Teaching a binder to fit gamma-glutamylcyclotransferase, one trial at a time

The target was gamma-glutamylcyclotransferase from Sphingomonadales, possibly a single domain of it, and the binder was an antibody Fv.

Target sequence: MTDTLLFACGTLTLEKVHVALFGRVLDYEEDALPGYTARTVLLEDQEILSTTGSATHLSMVPSDAPGAAVQGRVMHLTEAELTRMDPHQSEHHRRTRVTLASGREAWAYLGG

Starting binder, heavy and light chains: VH: QVQLQQSGAELVRPGTSVKMSCKAAGYVSIEGIMGWIKQRPGHGLEWIGDIILDFGVINYNEKFKVKATLTADTSSVTAYMQLSSLTSEDSAIYYCTRLELDDKYYWGQGTLVTVSA VL: DIVMTQSPSSLAMSVGQKVTLSCKSSQSLVSSVSQLNFLAWYQQKPGQSPKMLVYFASNRVSGVPDRFIGSGSGTDFTLTISSVQAEDLADYFCQQWISVPITFGAGTKLELK

Predicted starting complex, target first:
Amino acid sequence: MTDTLLFACGTLTLEKVHVALFGRVLDYEEDALPGYTARTVLLEDQEILSTTGSATHLSMVPSDAPGAAVQGRVMHLTEAELTRMDPHQSEHHRRTRVTLASGREAWAYLGG
Amino acid sequence: QVQLQQSGAELVRPGTSVKMSCKAAGYVSIEGIMGWIKQRPGHGLEWIGDIILDFGVINYNEKFKVKATLTADTSSVTAYMQLSSLTSEDSAIYYCTRLELDDKYYWGQGTLVTVSA
Amino acid sequence: DIVMTQSPSSLAMSVGQKVTLSCKSSQSLVSSVSQLNFLAWYQQKPGQSPKMLVYFASNRVSGVPDRFIGSGSGTDFTLTISSVQAEDLADYFCQQWISVPITFGAGTKLELK
């Protein structure tokens, strides 16, 4: 099996979440995603925005600020584990290939 | 800051179903885990299951997989639990929980379910 | 399923005394990755929801008094209350979260004399 790398800065960094999602704690290391910043973004659906607006999500968004980077964790998982997540993520995040501060290439779920 | 608001107590008859809700109010995000725990005198605390809102993934305790159905509305950050085919064994307080990214762990006030003939 | 066994089932103590509560698991609670022990302690006062006191066996939740001391590893865990206060009257539960299903101990009831 090929080791697949997934970078995250939110819920996926928690070992409790690893157990809930995958039945095991994933191997992981600290790393960073340059050129991005993490921020809380309103959950927006253009058809729904007029009614309730308190729901939010954490998103990694591009930043031109010098030295901008998101601190997070790179997790080691199987391709099957990662693929299984895609149907659950497509509403708010897209799986995108990124280059981490360590020089490693990884997947990340980015807004948009 | 986060408050979990659970629906009110239920007095129901055996063989029926009940659906309860838990709304996360305040500054909340979909990056949390919302779960359900049963408490009966003499049986302690039993984990029923949880839903990972960001991913829409639901995990059940096998003991409750037929009894309980978990759902959620992510836009309103509300979790639901339906209990089916109620018996006296289902009489309990049901707590909603929410784990935040910073490890803050919140409990709702509980929903008392009383199953009585 | 991981069985969590607590002892004693109840205990009566005077204010100022040291209390030691035991929790044992049927399987190791150590993550082979982080080496953390996936064990939490909860306090539940009459008529209230449970409140987490300690996570990862020994980390106190912010705002929990320093008299609450979690220790142990593997399968044997202890919650110590170094000098019991009147407000510590409660039930105390341990919980493992290393594997599904998540399970709790039956609890220890702490009463004050």

Binder residues carry the prefix HC (heavy chain) or LC (light chain), and residues without a prefix belong to the target. Numbers run sequentially along each chain, so they do not follow the usual antibody schemes. Nothing here was measured in a laboratory: the structures were modelled, and each effect was judged from how a structure prediction model rated the interface.

The site combined a helix, a strand and nearby loops. In the starting model, CDR-H1 lay along the strand around Thr56, where the backbones of HC Val28 and HC Ile30 hydrogen-bonded with the target's backbone. CDR-H2 covered a greasy patch around Leu21, next to His88. CDR-H3 sat near Gly10, Thr11 and Lys16, while the light chain faced Glu15, Lys16, Val25 and Tyr28. The site therefore offered hydrophobic surface, one acid and one base within a small area.

Trial 1 combined HC Gly32→Ala/HC Ile33→Val/LC Leu36→Ala. In the parent, HC Gly32 made slight contact with Thr11, HC Ile33 rested on Val17, and LC Leu36 had no lasting contact with the target. The prediction showed no real change in affinity, so the parent was kept. HC Ala32 lost the touch on Thr11, HC Val33 kept only a light one on Val17, and LC Ala36 still had none. These were small trims of nonpolar side chains, which probably explains the muted effect.

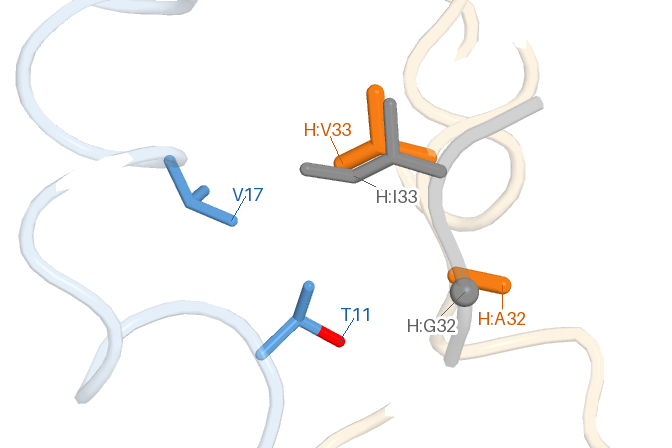
HC Ile33→Val and HC Gly32→Ala beside target residues Thr11 and Val17, with old side chains in gray, new ones in orange and the target in blue. Here and below, any dashes link polar atoms that lie close in one sampled model; the description keeps to bonds found in a majority of the models.

Trial 2 combined HC Phe55→Leu/HC Asp103→Asn/LC Phe38→Tyr. HC Phe55, in CDR-H2, lay against Leu12, Leu21, Met85 and Gln89, and its backbone hydrogen-bonded to His88. HC Asp103 lightly touched Leu14, and LC Phe38 sat against Glu15. The trio ranked better and became the new parent. HC Leu55 now contacted Met85 and His88 and kept its backbone hydrogen bond, while HC Asn103 behaved as the aspartate had. LC Tyr38 stayed on Glu15 and added a hydrogen bond to it. A hydroxyl suits an acidic neighbor better than a bare ring does, which may have helped, but the three swaps were never separated.

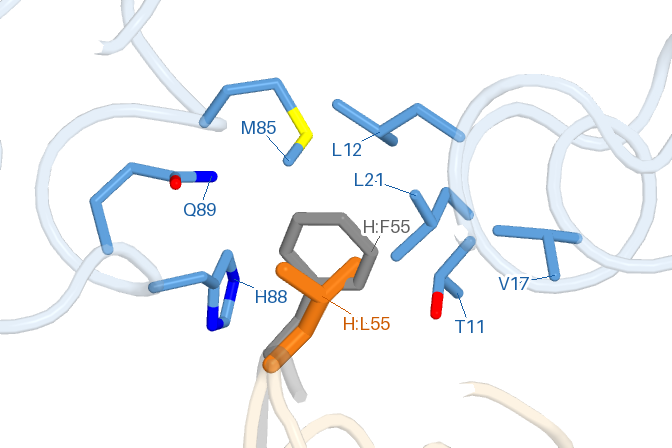
HC Phe55→Leu near target residues Leu21, Met85, His88 and Gln89.

Trial 3 was a single swap, HC Leu101→Phe, in CDR-H3. The leucine nestled against Gly10 and Leu14. The change was expected to reduce affinity sharply, and the parent stayed in place. The model gave no trustworthy placement for the new side chain, so its contacts cannot be read. One inference is that the larger aromatic ring was too bulky for the space leucine had filled.

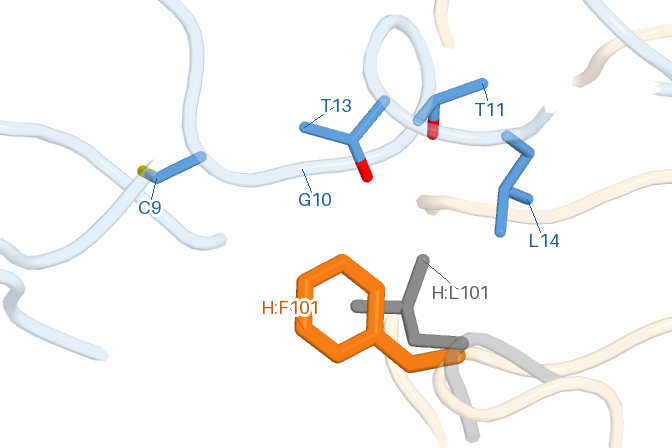
HC Leu101→Phe near target residues Gly10, Thr11 and Leu14.

Trial 4 paired HC Tyr27→Ile/LC Val33→Ile. HC Tyr27 only brushed Ser54, whereas LC Val33 made firm contact with Val25, Asp27 and Tyr28. The pair came out level with the parent, which was retained. HC Ile27 lightly touched Ser54 and Thr56, and LC Ile33 kept firm contact only with Asp27. Valine and isoleucine are both greasy and differ little in size, which may be why the light-chain swap did so little.

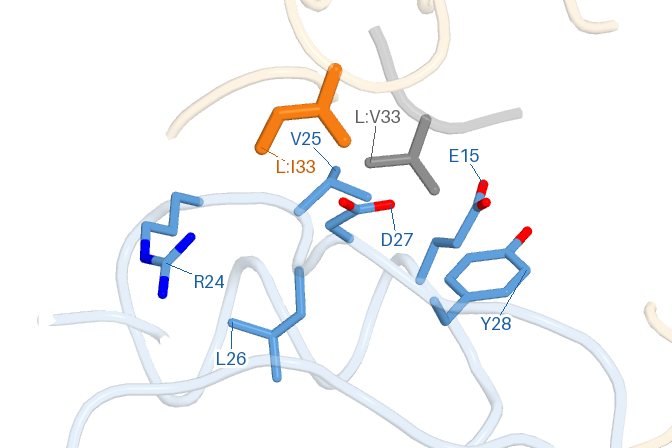
LC Val33→Ile near target residues Val25, Asp27 and Tyr28.

Trial 5 was HC Tyr105→Phe, again in CDR-H3. The tyrosine hydrogen-bonded to Lys16. Removing its hydroxyl came out ahead in the prediction, and the swap was carried forward. HC Phe105 had no lasting target contact, but HC Asp50 now formed a salt bridge with Lys16. Some contacts were lost elsewhere: the HC Gly32 backbone hydrogen bond to Thr11, HC Leu55 against Met85 and HC Val57 against Leu21. Perhaps losing the hydroxyl left the positively charged lysine free to pair with the aspartate. With only one swap made, the gain belongs to it, whatever the mechanism.

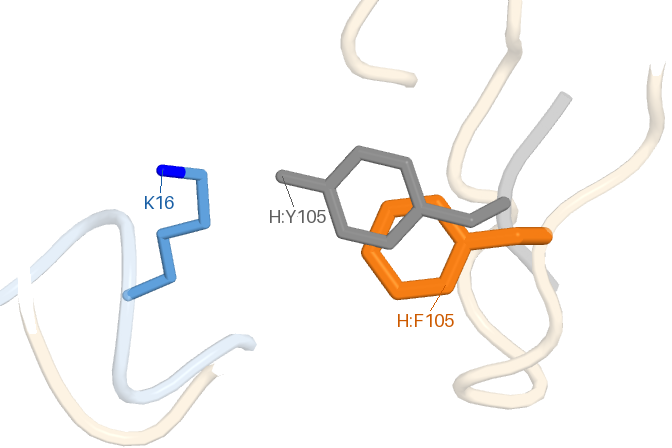
HC Tyr105→Phe near target residue Lys16.

Trial 6 combined HC Asp54→Asn/HC Val57→Phe/LC Tyr38→Thr. HC Asp54 contacted Thr11 and hydrogen-bonded to it, HC Val57 lightly touched Ala20, Leu21 and His88, and LC Tyr38 both contacted and hydrogen-bonded to Glu15. The combination ranked far worse and was dropped. The whole binder shifted on the target. HC Asn54 ended up loosely near His88, Ser90 and His93, HC Phe57 pressed on Leu21, Phe22 and Arg84, and LC Thr38 held nothing. The salt bridge between HC Asp50 and Lys16 also vanished. Threonine is much smaller than tyrosine and may not have reached Glu15, but the trial cannot say which swap did the most harm.

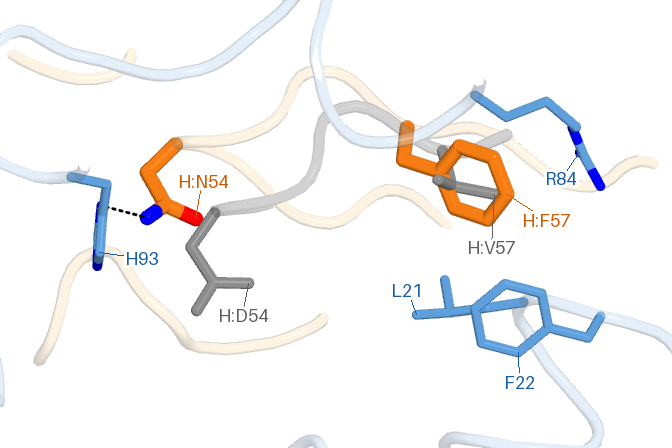
HC Val57→Phe and HC Asp54→Asn, with the old binder laid onto the new pose, near target residues Leu21, Phe22, Arg84 and His93.

Trial 7 combined HC Ser29→Thr/HC Leu55→Val/HC Asn59→Phe. HC Ser29 grazed Thr56, His57 and Leu58. HC Leu55 contacted Leu21 and His88, with its backbone hydrogen-bonded to the latter, and HC Asn59 lightly touched Ala20. A large loss of affinity was predicted, so the parent stood. Yet HC Thr29 sat firmly on Thr56, HC Val55 kept every listed contact of the leucine, and HC Phe59 gained Lys16 and Ala20. The clearest loss was the backbone pairing between HC Val28 and Thr56. The contacts do not fully explain so large a drop.

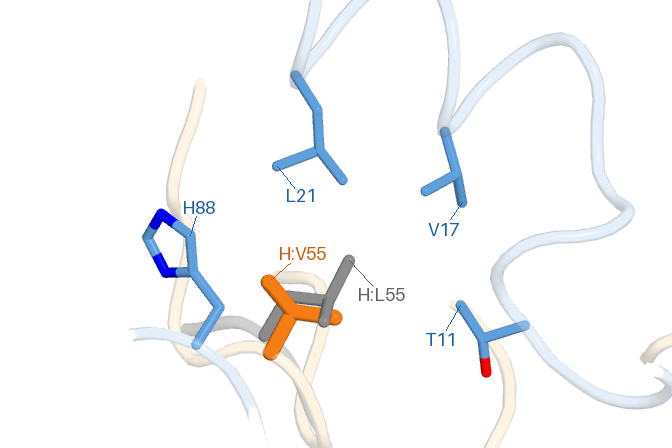
HC Leu55→Val near target residues Val17, Leu21 and His88.

Trial 8 combined HC Ile30→Gly/HC Leu55→Gly/LC Ser31→Arg. HC Ile30 covered Leu43, Thr56 and His57 and paired with Thr56 through its backbone. HC Leu55 held Leu21 and His88, and LC Ser31 hydrogen-bonded to Glu15. The result ranked far worse, and the parent was unchanged. None of the three new residues was placed reliably. Glycine has no side chain to cover a greasy surface, so two such losses plausibly mattered, though the arginine's share is unknown.

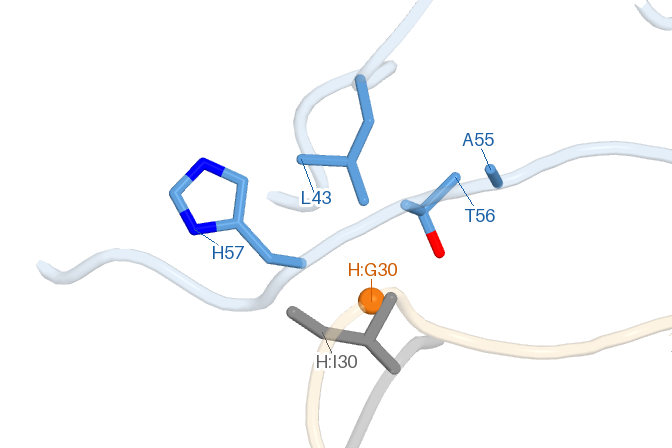
HC Ile30→Gly near target residues Leu43, Thr56 and His57.

Trial 9 combined HC Leu101→Met/LC Ser34→Thr/LC Val100→Thr. HC Leu101 contacted Gly10 and Leu14, LC Ser34 hydrogen-bonded to Glu15, and LC Val100 lightly touched Lys16. This set fell far behind in the prediction and was not kept. HC Met101 retained both of leucine's contacts, LC Thr34 moved onto Tyr28, and LC Thr100 only grazed Val19. Glu15 lost its hydrogen bonds from both LC Ser34 and LC Ser31. Leaving an acid with fewer polar partners is a likely cost, though the swaps were not tested apart.

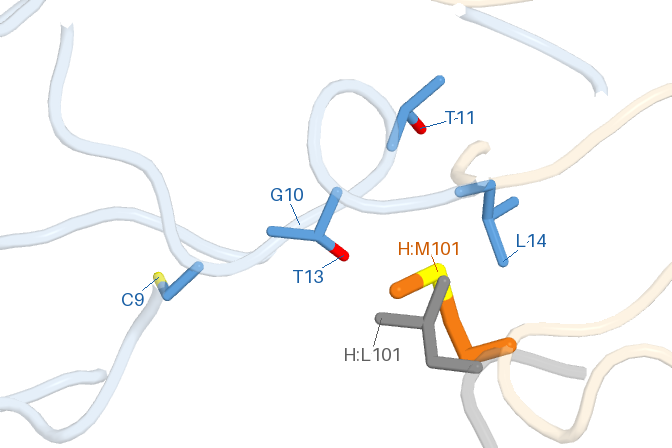
HC Leu101→Met near target residues Gly10, Thr11 and Leu14.

Trial 10 paired HC Ser29→Gln/LC Pro101→Ser. HC Ser29 lightly touched Thr56, His57 and Leu58, and LC Pro101 had no steady contact. The pair was expected to enhance affinity and became the new parent. HC Gln29 settled on Thr40 and Leu58, while LC Ser101 still touched nothing lasting. Elsewhere, HC Val57 regained Leu21, HC Leu99 met Lys16, and the backbone of LC Ser99 hydrogen-bonded to Lys16. The salt bridge from HC Asp50 disappeared, so it was not essential to a better rank. Glutamine's greater length may explain its wider contact, but the credit remains shared.

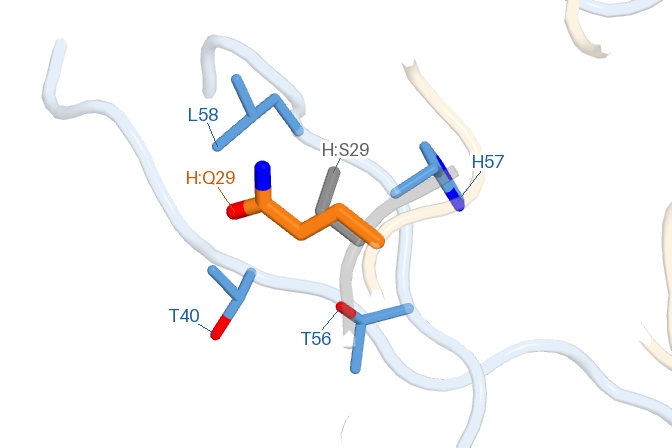
HC Ser29→Gln near target residues Thr40, Thr56, His57 and Leu58.

Trial 11 combined HC Lys104→Ile/LC Val30→Leu/LC Ile98→Val. The first two positions had no steady target contact, and LC Ile98 only brushed Val19. Predicted affinity was essentially unchanged, and the parent remained. The new side chains touched the target no more than the old ones had, which fits the flat result. The salt bridge between HC Asp50 and Lys16 returned without a visible benefit.

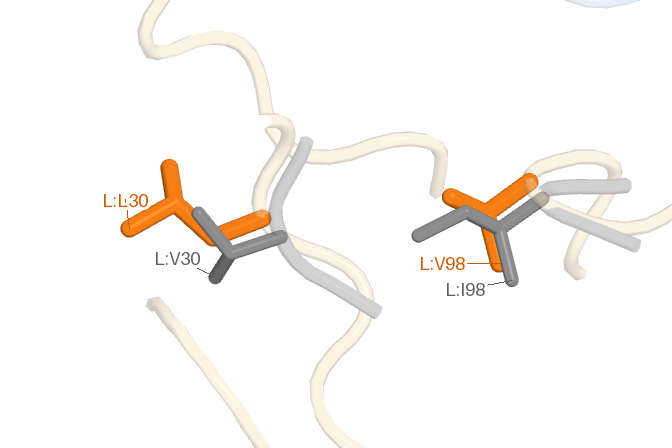
LC Ile98→Val and LC Val30→Leu, with no target residue close enough to be drawn.

Trial 12 combined HC Gln29→Ser/LC Val30→Leu/LC Ile102→Asp. HC Gln29 rested on Thr40 and Leu58, LC Val30 touched nothing steadily, and LC Ile102 lay against Lys16. The set ranked on a par with the parent, which was kept. HC Ser29 fell back to light touches on Thr56 and His57, LC Leu30 remained idle, and LC Asp102 formed a salt bridge with Lys16. The new pairing of opposite charges may have offset the contact lost at HC 29.

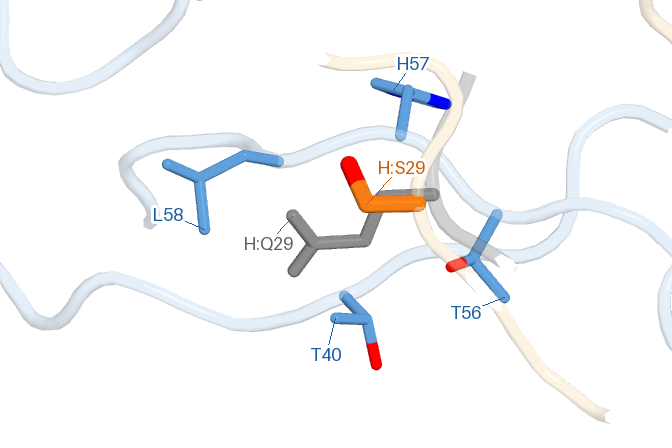
HC Gln29→Ser near target residues Thr40, Thr56, His57 and Leu58.

Trial 13 was HC Gly26→Ser alone, at the start of CDR-H1. The glycine lightly touched Thr52, Gly53 and Ser54. The prediction barely distinguished the two versions, so the parent stayed. HC Ser26 kept only a faint touch on Gly53. A small side chain at a lightly used position probably had little to gain or lose.

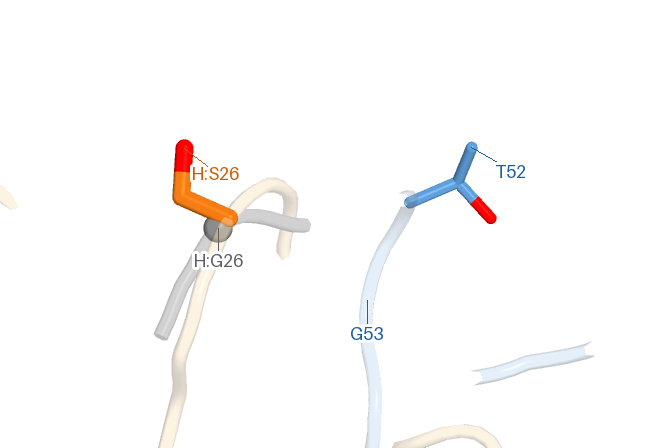
HC Gly26→Ser near target residues Thr52 and Gly53.

Trial 14 paired HC Gln29→Ser/LC Ile102→Asp, repeating trial 12 without the swap at LC 30. As before, the glutamine covered Thr40 and Leu58, and the isoleucine lay on Lys16. The outcome was again neutral, and nothing was carried forward. HC Ser29 lightly touched Thr56, and LC Asp102 again paired with Lys16. The balance suggested in trial 12 therefore did not depend on LC Leu30.

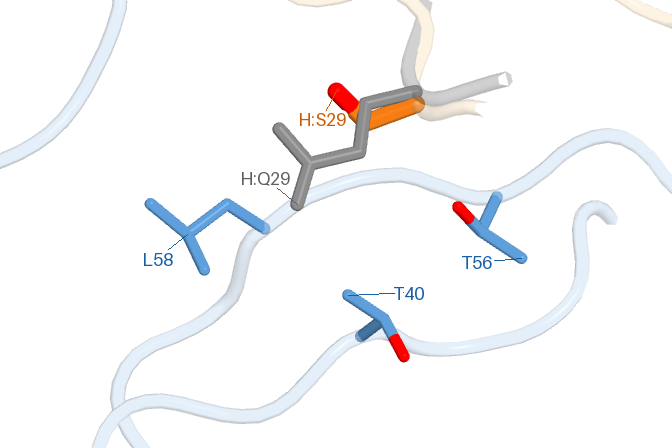
HC Gln29→Ser near target residues Thr40, Thr56 and Leu58.

The best design overall was the one from trial 10, and it ranked far better than the start. It carried HC Ser29→Gln, HC Phe55→Leu, HC Asp103→Asn, HC Tyr105→Phe, LC Phe38→Tyr and LC Pro101→Ser.

Final binder, heavy and light chains: VH: QVQLQQSGAELVRPGTSVKMSCKAAGYVQIEGIMGWIKQRPGHGLEWIGDIILDLGVINYNEKFKVKATLTADTSSVTAYMQLSSLTSEDSAIYYCTRLELDNKFYWGQGTLVTVSA VL: DIVMTQSPSSLAMSVGQKVTLSCKSSQSLVSSVSQLNYLAWYQQKPGQSPKMLVYFASNRVSGVPDRFIGSGSGTDFTLTISSVQAEDLADYFCQQWISVSITFGAGTKLELK

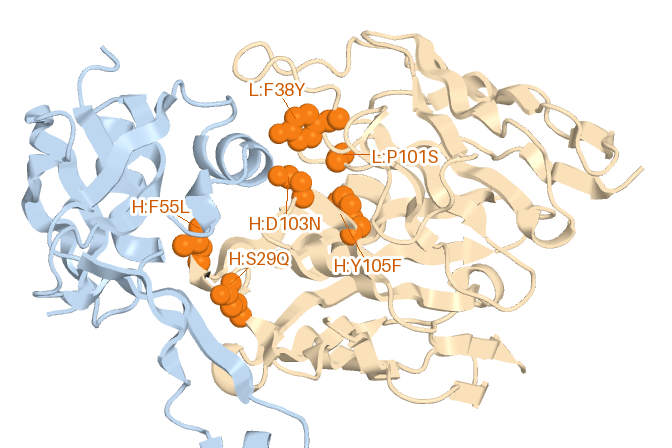
The whole final complex, with the target in pale blue, the binder in pale orange and the side chains that differ from the start as orange spheres.

What did this target want from a binder, as far as the predictions could tell? Along the strand, they favored backbone pairing with Thr56 from HC Val28 and HC Ile30, with a greasy side chain at HC 30 over Leu43 and His57. Glycine there did badly, though in company. Near Leu21 and His88, HC 55 seemed to suit leucine: phenylalanine, valine and glycine all belonged to weaker versions, but always alongside other swaps. At HC 101, leucine fitted Gly10 and Leu14. Phenylalanine was clearly unfavorable on its own, and methionine fared poorly in a group.

Glu15 appeared to want small polar or hydroxyl-bearing partners, namely LC Ser31, LC Ser34 and LC Tyr38, and sets that disturbed them ranked far worse. HC Asp54 beside Thr11 and a modest valine at HC 57 were also worth keeping, though their replacements were tested only together. Lys16 was more forgiving: it accepted a greasy neighbor or an acid at LC 102, and phenylalanine was preferred to tyrosine at HC 105. Swaps at HC 26, HC 27, HC 104, LC 30 and LC 98 changed little, so the predictions favor spending effort elsewhere. Above all, they advise against oversized rings at HC 101 and against stripping polar partners from Glu15.